The target is acyl-coenzyme A thioesterase THEM4 from Bacillota.

Target sequence: MEKVYIQQRLHDFINRRLQAQNTINAMMEMRVLSININKKQVILQFPVQKWQLNPAGHMHGGMLSTAMDITMGCASYIFSDASFTPTIQMSVNFDKGIAEHETLVIEGYCDHVGSRIVQARAIAHFSDSNALVATANGSYAVNHRQN

Starting minibinder sequence: MVSVILGENSRGELQAHFIYDSDDEDTIRVIQVSGDAILDEARRSGTDIPDAVKELAKEYVGEYAEDVEVFVAR

The two are predicted to dock like this:
Amino acid sequence: MEKVYIQQRLHDFINRRLQAQNTINAMMEMRVLSININKKQVILQFPVQKWQLNPAGHMHGGMLSTAMDITMGCASYIFSDASFTPTIQMSVNFDKGIAEHETLVIEGYCDHVGSRIVQARAIAHFSDSNALVATANGSYAVNHRQN
Amino acid sequence: MVSVILGENSRGELQAHFIYDSDDEDTIRVIQVSGDAILDEARRSGTDIPDAVKELAKEYVGEYAEDVEVFVAR
């Protein structure tokens, strides 16, 4: 896949994020760090925010799952020709809790980009230590808008 | 070359995304810059916001900022 095409996909993804309002995706305050074309990889960063905490002071598993889902959806969008990539299914394994004042980094990968479905996976870790926080796999639809 | 998306996030806060090819084996990198940093640069250099963004690109990505193209998000 040509670098110019992937750069345009990334530009479109970021631009849509700046225009999105009142969505969970906007509230997560994700940052794109990088894309590697050969690995079909995206790397996103998410601050752990106070409203996302469970009673023990760790990022709620649902919020972590949301970040994993956003990351795999991003990878599925960037490396396909989809207009949008809704989640078909996702499975998350939680390894360690992550707390306020810590930063979550998630690597998303496309393992297979089909004409209708992308198979993706993700690895989440602490920004500073790179210790594992969670892993995920998921499937994302390759949807095209029609008139 | 650096492509910059300049706009406001969902909370109406100004920000910029510097998008550049790092020449690191098919890697495209992104640096997000806050509105405060942009406004501080505009004040410090006596420039408008697009020009302040171009100056910050030189600071953040160095040699990759030989050409800077700024896109304003709606």
């Amino acid at each position: 896949m040509e670098k110019v095409y992937i750069q345009q996909r990334l530009h479109d993804f970021i631009n849509r994020r700046l225009q999105a309002q009142n969505t969970i995706n906007a509230m997560m305050e994700m940052r794109v760090l990088s894309i590697n074309i050969n690995k079909k990889q995206v790397i996103l960063q998410f601050p752990v925010q106070k409203w996302q905490l469970n009673p023990a002071g760790h990022m709620h598993g649902g919020m972590l799952s949301t970040a994993m889902d956003i990351t795999m959806g991003c990878a599925s969008y960037i490396f396909s020709d989809a207009s949008f990539t809704p989640t078909i299914q996702m499975s998350v394994n939680f390894d360690k809790g992550i707390a306020e004042h810590e930063t979550l980094v998630i690597e998303g990968y496309c393992d297979h980009v089909g004409s209708r479905i992308v198979q993706a996976r993700a690895i989440a870790h602490f920004s500073d230590s790179n210790a594992l926080v969670a892993t995920a796999n998921g499937s994302y639809a390759v949807n095209h808008r029609q008139n | 070359m650096v492509s910059v998306i300049l706009g406001e996030n969902s909370r109406g806060e100004l920000q910029a995304h510097f998008i550049y090819d790092s020449d690191d084996e098919d890697t495209i990198r992104v640096i997000q810059v806050s509105g405060d940093a942009i406004l501080d640069e505009a004040r410090r250099s006596g420039t408008d916001i697009p020009d302040a963004v171009k100056e910050l690109a030189k600071e953040y990505v160095g040699e990759y900022a030989e050409d800077v193209e700024v896109f304003v998000a709606r």

All structures and binding effects here are model predictions, and experiments might show something different.

## I5K and Q32F

In the starting design, the first lead, binder Ile5 rests against the target's helical His11 and Ile14, and binder Gln32 against target Arg31. Checked in silico, I5K with Q32F looks like a major downgrade and is dropped. Phe32 keeps the Arg31 contact, but Lys5 trades its packing for a hydrogen bond to target Asn15, and binder Val30, Phe71 and Ala73 lose their helix contacts. A charged residue probably suits this largely nonpolar patch poorly.

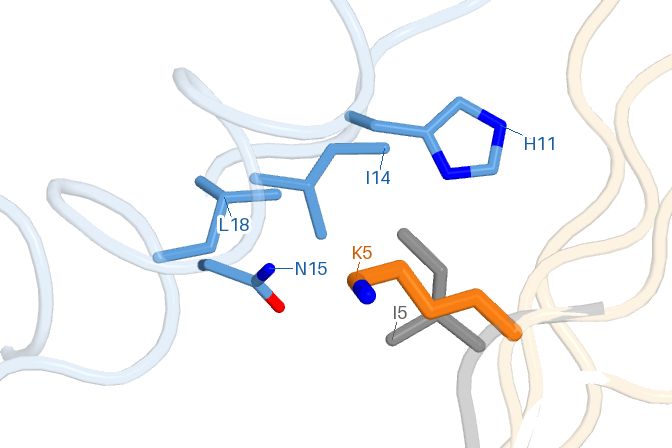
I5K near target His11, Ile14 and Asn15, with the old side chain gray, the new one orange and target residues blue. Here and below, any dashes link polar atoms that lie close in one sampled model; only those that persist from model to model count as bonds in the text.

## E8I and F71Q

Binder Glu8 grazes target Leu18, while binder Phe71 lies against target His11. The E8I/F71Q form is predicted to grip about as tightly as the current lead, which stays. Gln71 hydrogen-bonds to His11, suggesting that this histidine accepts either a polar or an aromatic partner.

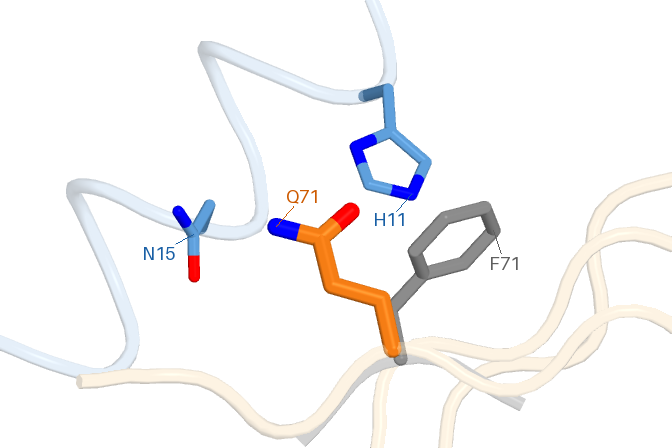
F71Q beside target His11 and Asn15.

## N9V and D26I

Binder Asn9 only brushes target Leu18. Binder Asp26, in a loop, makes a salt bridge, a backbone pairing and a hydrogen bond with target Lys3, Ile37 and Asn38, respectively. The expected effect of N9V with D26I is much weaker binding, and both are discarded. No reliable bound structure emerges, so contacts cannot explain the loss.

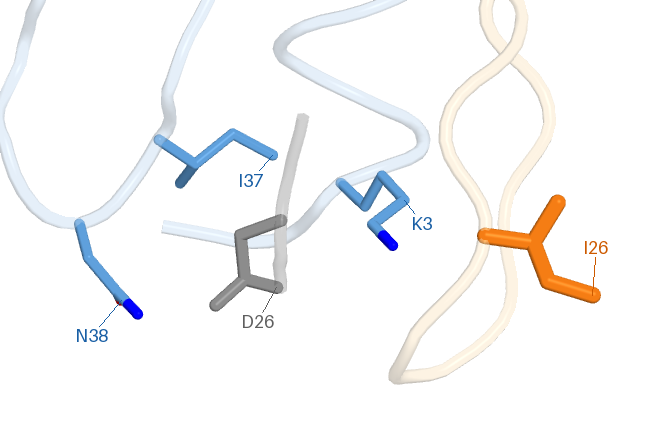
D26I overlaid on the lead's pose, near target Lys3, Ile37 and Asn38.

## E8V, D26N and Q32E

This mutant alters the binder's peripheral Glu8, its Asp26 facing target Lys3, and its Gln32 facing target Arg31. The computed effect of E8V, D26N and Q32E is neutral, and none is kept. Asn26 retains the hydrogen bonds but loses the salt bridge, while Glu32 gains one with Arg31. The two changes may offset each other.

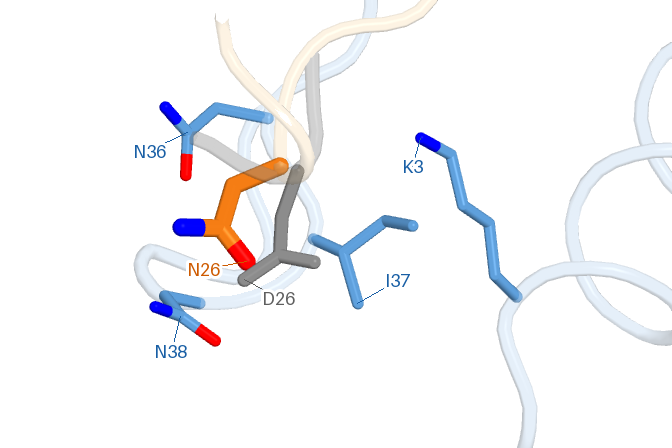
D26N beside target Lys3, Ile37 and Asn38.

## E8R, F71S and R74H

Binder Phe71 covers target His11, whereas binder Glu8 and Arg74 scarcely reach target Leu18 and Gln19. In silico, the E8R/F71S/R74H mutant's affinity is on par with the current lead, which remains. Arg8 and His74 stay marginal and Ser71 finds no lasting partner, so the aromatic ring appears dispensable.

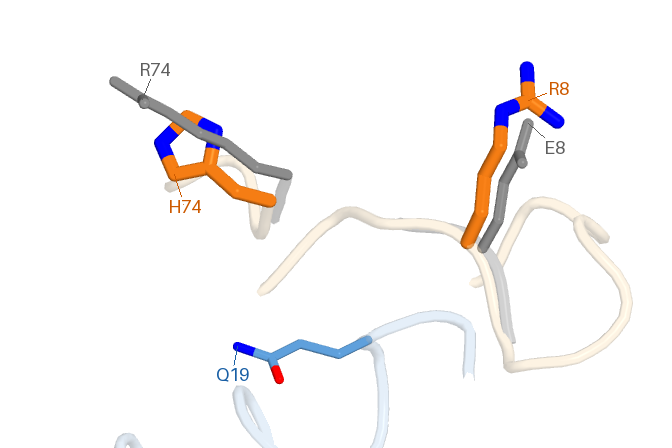
R74H and E8R, with target Gln19.

## H17D and A37E

Binder His17 sits against target Ile14 and Leu18, while Ala37, in the binder's helix, has no stable target contact. Modelled together, H17D and A37E look like a wash and are not adopted. Asp17 touches only Ile14, and Glu37 remains unengaged. Reaching Leu18 from position 17 seems unnecessary.

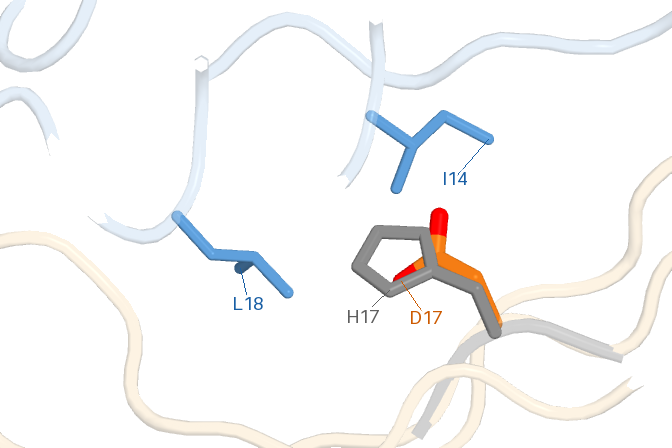
H17D beside target Ile14 and Leu18.

## D26Y and I28V

Binder Asp26 bridges to target Lys3. Nearby, binder Ile28 pairs its backbone with target Ile35 and leans on target Ile6 and Gln7. The D26Y/I28V form is predicted to hold about as tightly, leaving the lead unchanged. Tyr26 gives up the salt bridge, and Val28 meets target Gln7, Leu10 and Ile35. Both backbone pairings survive, which may explain the tolerance.

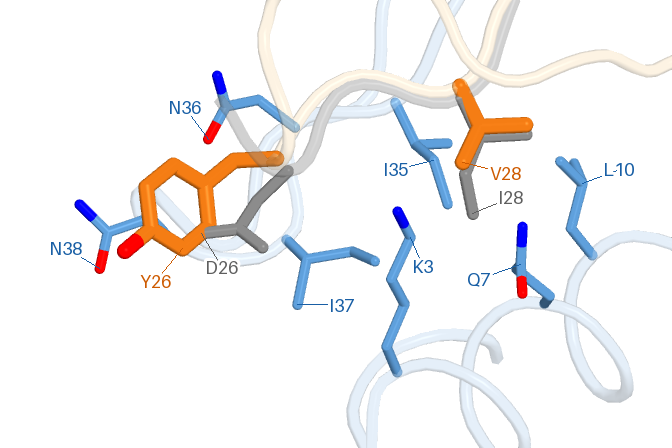
I28V and D26Y among target Gln7, Leu10, Ile35, Ile37 and Asn38.

## N9Q and R74L

Binder Asn9 and Arg74 make glancing contact with target Leu18 and Gln19, respectively. N9Q with R74L is expected to weaken binding, and the pair is set aside. Leu74 gains a backbone hydrogen bond to Gln19, but binder Gln15 and Asp21 stop packing against target Leu18 and Lys3. These mixed changes offer no clear cause.

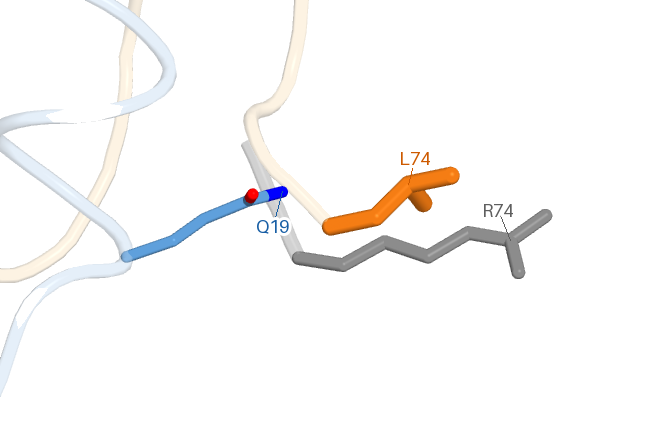
R74L beside target Gln19.

## R11H, D26W and I28T

Binder Arg11 and Asp26 form salt bridges with target Glu29 and Lys3, and binder Ile28 contacts target Ile6 and Gln7. The modelled effect of R11H, D26W and I28T is neutral, so the lead stands. Both bridges go, but Thr28 hydrogen-bonds to Gln7 and binder Gln15 to target Arg17. With the backbone pairing intact, the new bonds may compensate.

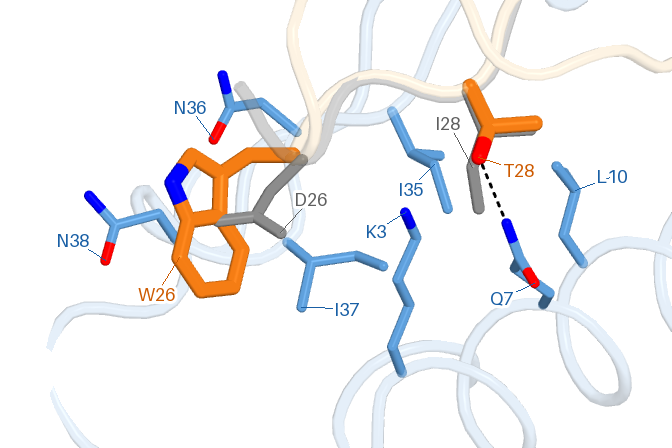
I28T and D26W among target Lys3, Gln7, Leu10, Ile35 and Asn38.

## I5E, R11Q and V30Y

Binder Ile5 and Val30 share target Ile14, with Val30 also touching target Val32 and pairing with target Leu33. Binder Arg11 bridges to target Glu29. The computed affinity of I5E/R11Q/V30Y falls far below the current lead's, and the mutant is rejected. Neither Glu5 nor Tyr30 contacts Ile14, Gln11 disengages, and binder Gln15 and His17 lose their helix packing. Added charge and bulk plausibly disrupt the cluster around Ile14.

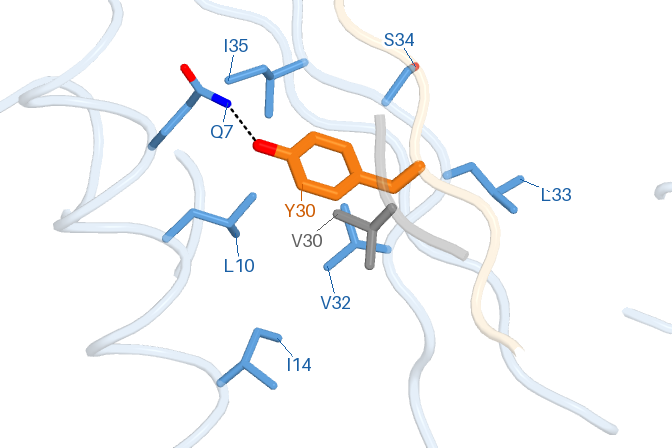
V30Y among target Leu10, Ile14, Val32 and Leu33.

## I5S and D26P

Binder Ile5 covers target His11 and Ile14, and binder Asp26 engages target Lys3, Ile37 and Asn38. In silico, I5S with D26P looks like a severe downgrade and goes no further. Pro26 loses the salt bridge but keeps the backbone pairing. Ser5 hydrogen-bonds to target Asn15, while binder positions 5, 19 and 30 all lose Ile14. Serine may be too small and polar to sustain that cluster, though proline could contribute.

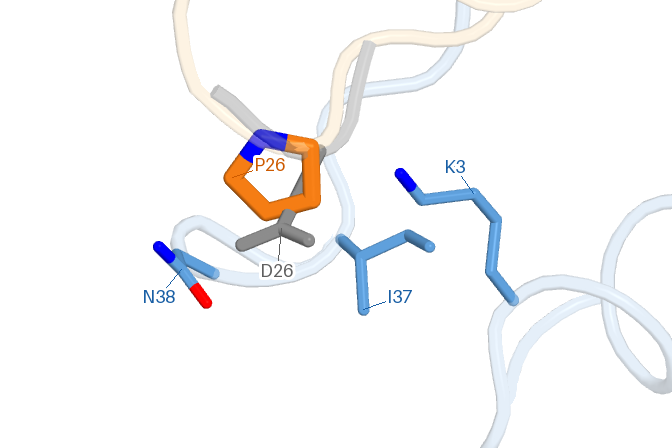
D26P beside target Lys3, Ile37 and Asn38.

## I28Y, Q32L and R74L

Binder Ile28 nestles against target Ile6 and Gln7, binder Gln32 meets target Arg31, and binder Arg74 skims target Gln19. The I28Y/Q32L/R74L form is predicted to grip far less tightly and is abandoned. Its placement is too uncertain to assign contacts. Tyrosine may overfill a site that accepts valine and threonine, but the other substitutions could also be responsible.

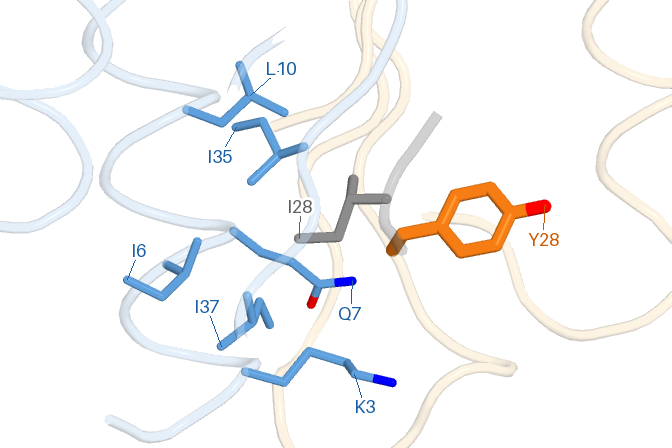
I28Y overlaid on the lead's pose, among target Ile6, Gln7, Leu10 and Ile35.

## S34D and A73S

Binder Ser34 has no lasting partner on the target, and binder Ala73 touches target Leu18. The expected effect of S34D with A73S is stronger binding, and this mutant becomes the current lead. Asp34 forms a salt bridge with target Arg31, and Ser73 hydrogen-bonds to target Asn15. Each supplies a complementary polar partner while sparing the Ile14 cluster, so either or both may account for the gain.

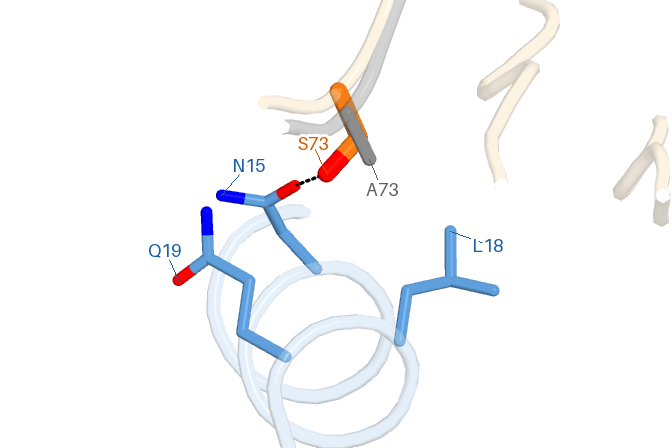
A73S beside target Asn15, Leu18 and Gln19.

## V30A and F71A

In the new lead, binder Val30 spans target Ile14 and Val32, while binder Phe71 only grazes target His11. The computed effect of V30A with F71A is detrimental, and neither is retained. Ala30 keeps Val32 and its backbone pairing but no longer reaches Ile14. Since earlier mutants tolerate replacing Phe71, the shortened side chain at position 30 is the likelier cause.

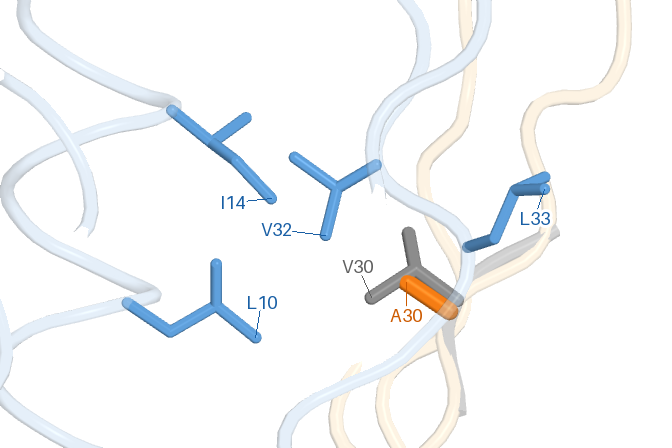
V30A among target Leu10, Ile14, Val32 and Leu33.

## R29A and Q32M

Binder Arg29 lightly touches the target's Leu33 and Ser34, and binder Gln32 lies along target Arg31. In silico, the R29A/Q32M mutant's affinity declines, so the current lead stays. Met32 still contacts Arg31, but the salt bridge from binder Asp34 disappears. That loss may explain the decline, perhaps because a polar neighbor helps position the arginine.

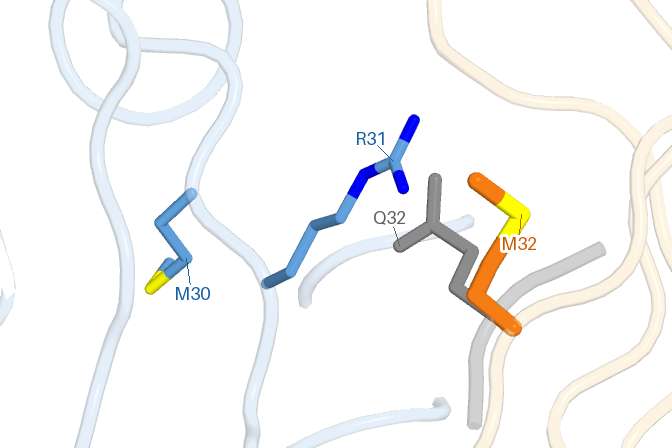
Q32M beside target Met30 and Arg31.

## I5N and Q32E

Binder Ile5 here contacts target His11, Ile14 and Leu18, and binder Gln32 contacts target Arg31. Checked computationally, I5N with Q32E looks like a downgrade and is dropped. Asn5 hydrogen-bonds to target His11 and Asn15, and Glu32 bridges to Arg31, yet binder positions 5, 19 and 30 lose Ile14. Q32E appears earlier in a neutral mutant, so the likelier problem is that polar bonds cannot replace Ile5's packing.

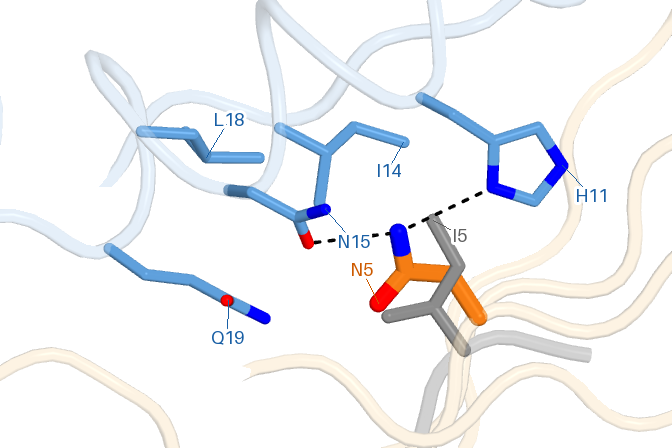
I5N among target His11, Ile14, Asn15 and Leu18.

## I5T, S10L and S73Q

Binder Ile5 lies on the helix around target Ile14, binder Ser10 touches target Gln21, and binder Ser73 bonds to target Asn15. The I5T/S10L/S73Q form is predicted to hold much less tightly and is discarded. Thr5 still reaches Ile14 and Leu10 of the binder adds target Ala26, but binder Val30 loses Ile14, and Gln73 exchanges its hydrogen bond for contact with target Gln19. The two losses may compound.

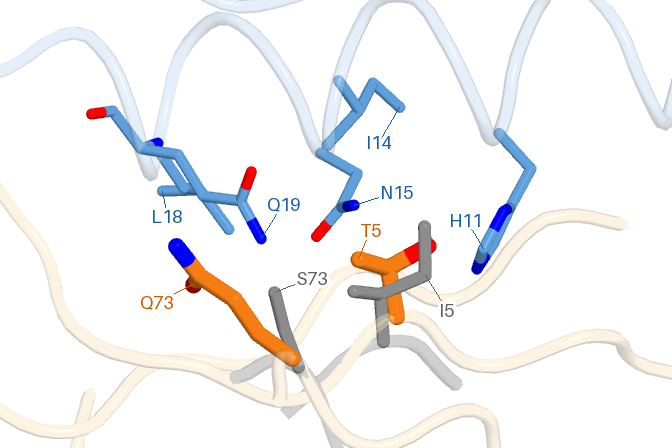
I5T and S73Q near target His11, Ile14, Asn15 and Gln19.

## E8R, H17N and D24E

Binder Glu8 brushes target Leu18, binder His17 rests on target Ile14 and Leu18, and binder Asp24 has no stable contact. E8R, H17N and D24E together are expected to strengthen binding, and all three join S34D and A73S in the current lead. Asn17 keeps only Ile14, Arg8 remains marginal and Glu24 stays free. The contacts do not explain the gain, and no single substitution can be credited.

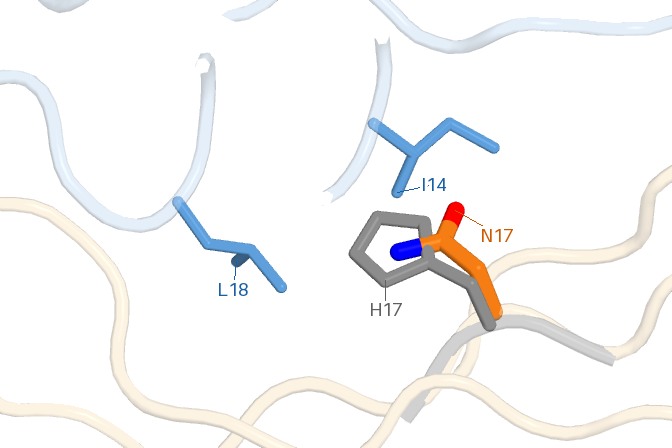
H17N beside target Ile14 and Leu18.

## I5T, S10A and E25P

Binder Ile5 sits on target His11 and Ile14. Binder Ser10 now skims target Ala20 and Ala26, and binder Glu25 skims target Asn36. The modelled effect of I5T, S10A and E25P is unfavorable, and the lead is unchanged. Thr5 keeps both contacts and hydrogen-bonds to His11, while binder Asp21 loses its salt bridge to target Lys3. That loss, or threonine's smaller nonpolar surface, may be responsible.

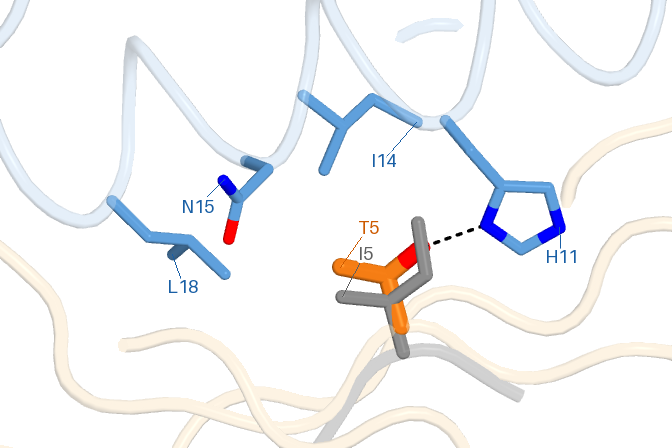
I5T among target His11, Ile14, Asn15 and Leu18.

## What the predictions favor

The best design carries E8R, H17N, D24E, S34D and A73S. It is predicted to bind better than the starting design, through a confidently modelled interface.

Final sequence: MVSVILGRNSRGELQANFIYDSDEEDTIRVIQVDGDAILDEARRSGTDIPDAVKELAKEYVGEYAEDVEVFVSR

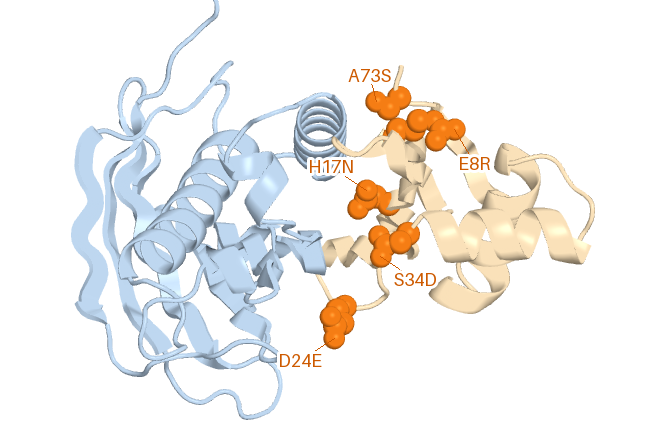
The final complex, with the target pale blue, the binder pale orange and side chains that differ from the start as orange spheres.

The predictions favor nonpolar cover for target Ile14, supplied by binder Ile5 and Ile19, with Val30 close by on target Val32. Every mutant with a polar or charged residue at position 5 fares worse, even when it gains hydrogen bonds, although each carries other substitutions too. Position 30 seems to need a medium-sized hydrophobic side chain, since the alanine and tyrosine mutants both lose ground.

They also favor backbone pairing of binder positions 26, 28 and 30 with target Ile37, Ile35 and Leu33. Position 28 accepts the compact, branched isoleucine, valine and threonine, while tyrosine is suspect. Position 26 accepts aspartate, asparagine and large aromatics, but isoleucine and proline occur only in mutants predicted to bind far more weakly.

Around this core, the preferred partners are polar: binder Asp34 and Gln32 for target Arg31, binder Ser73 for target Asn15, and binder Asp21 for target Lys3. Hydrophobic residues at binder position 32 appear only in poorer mutants and are best avoided, whereas positions 8, 17 and 71 tolerate change. Overall, the predictions favor adding polar contacts at the rim while preserving the hydrophobic center.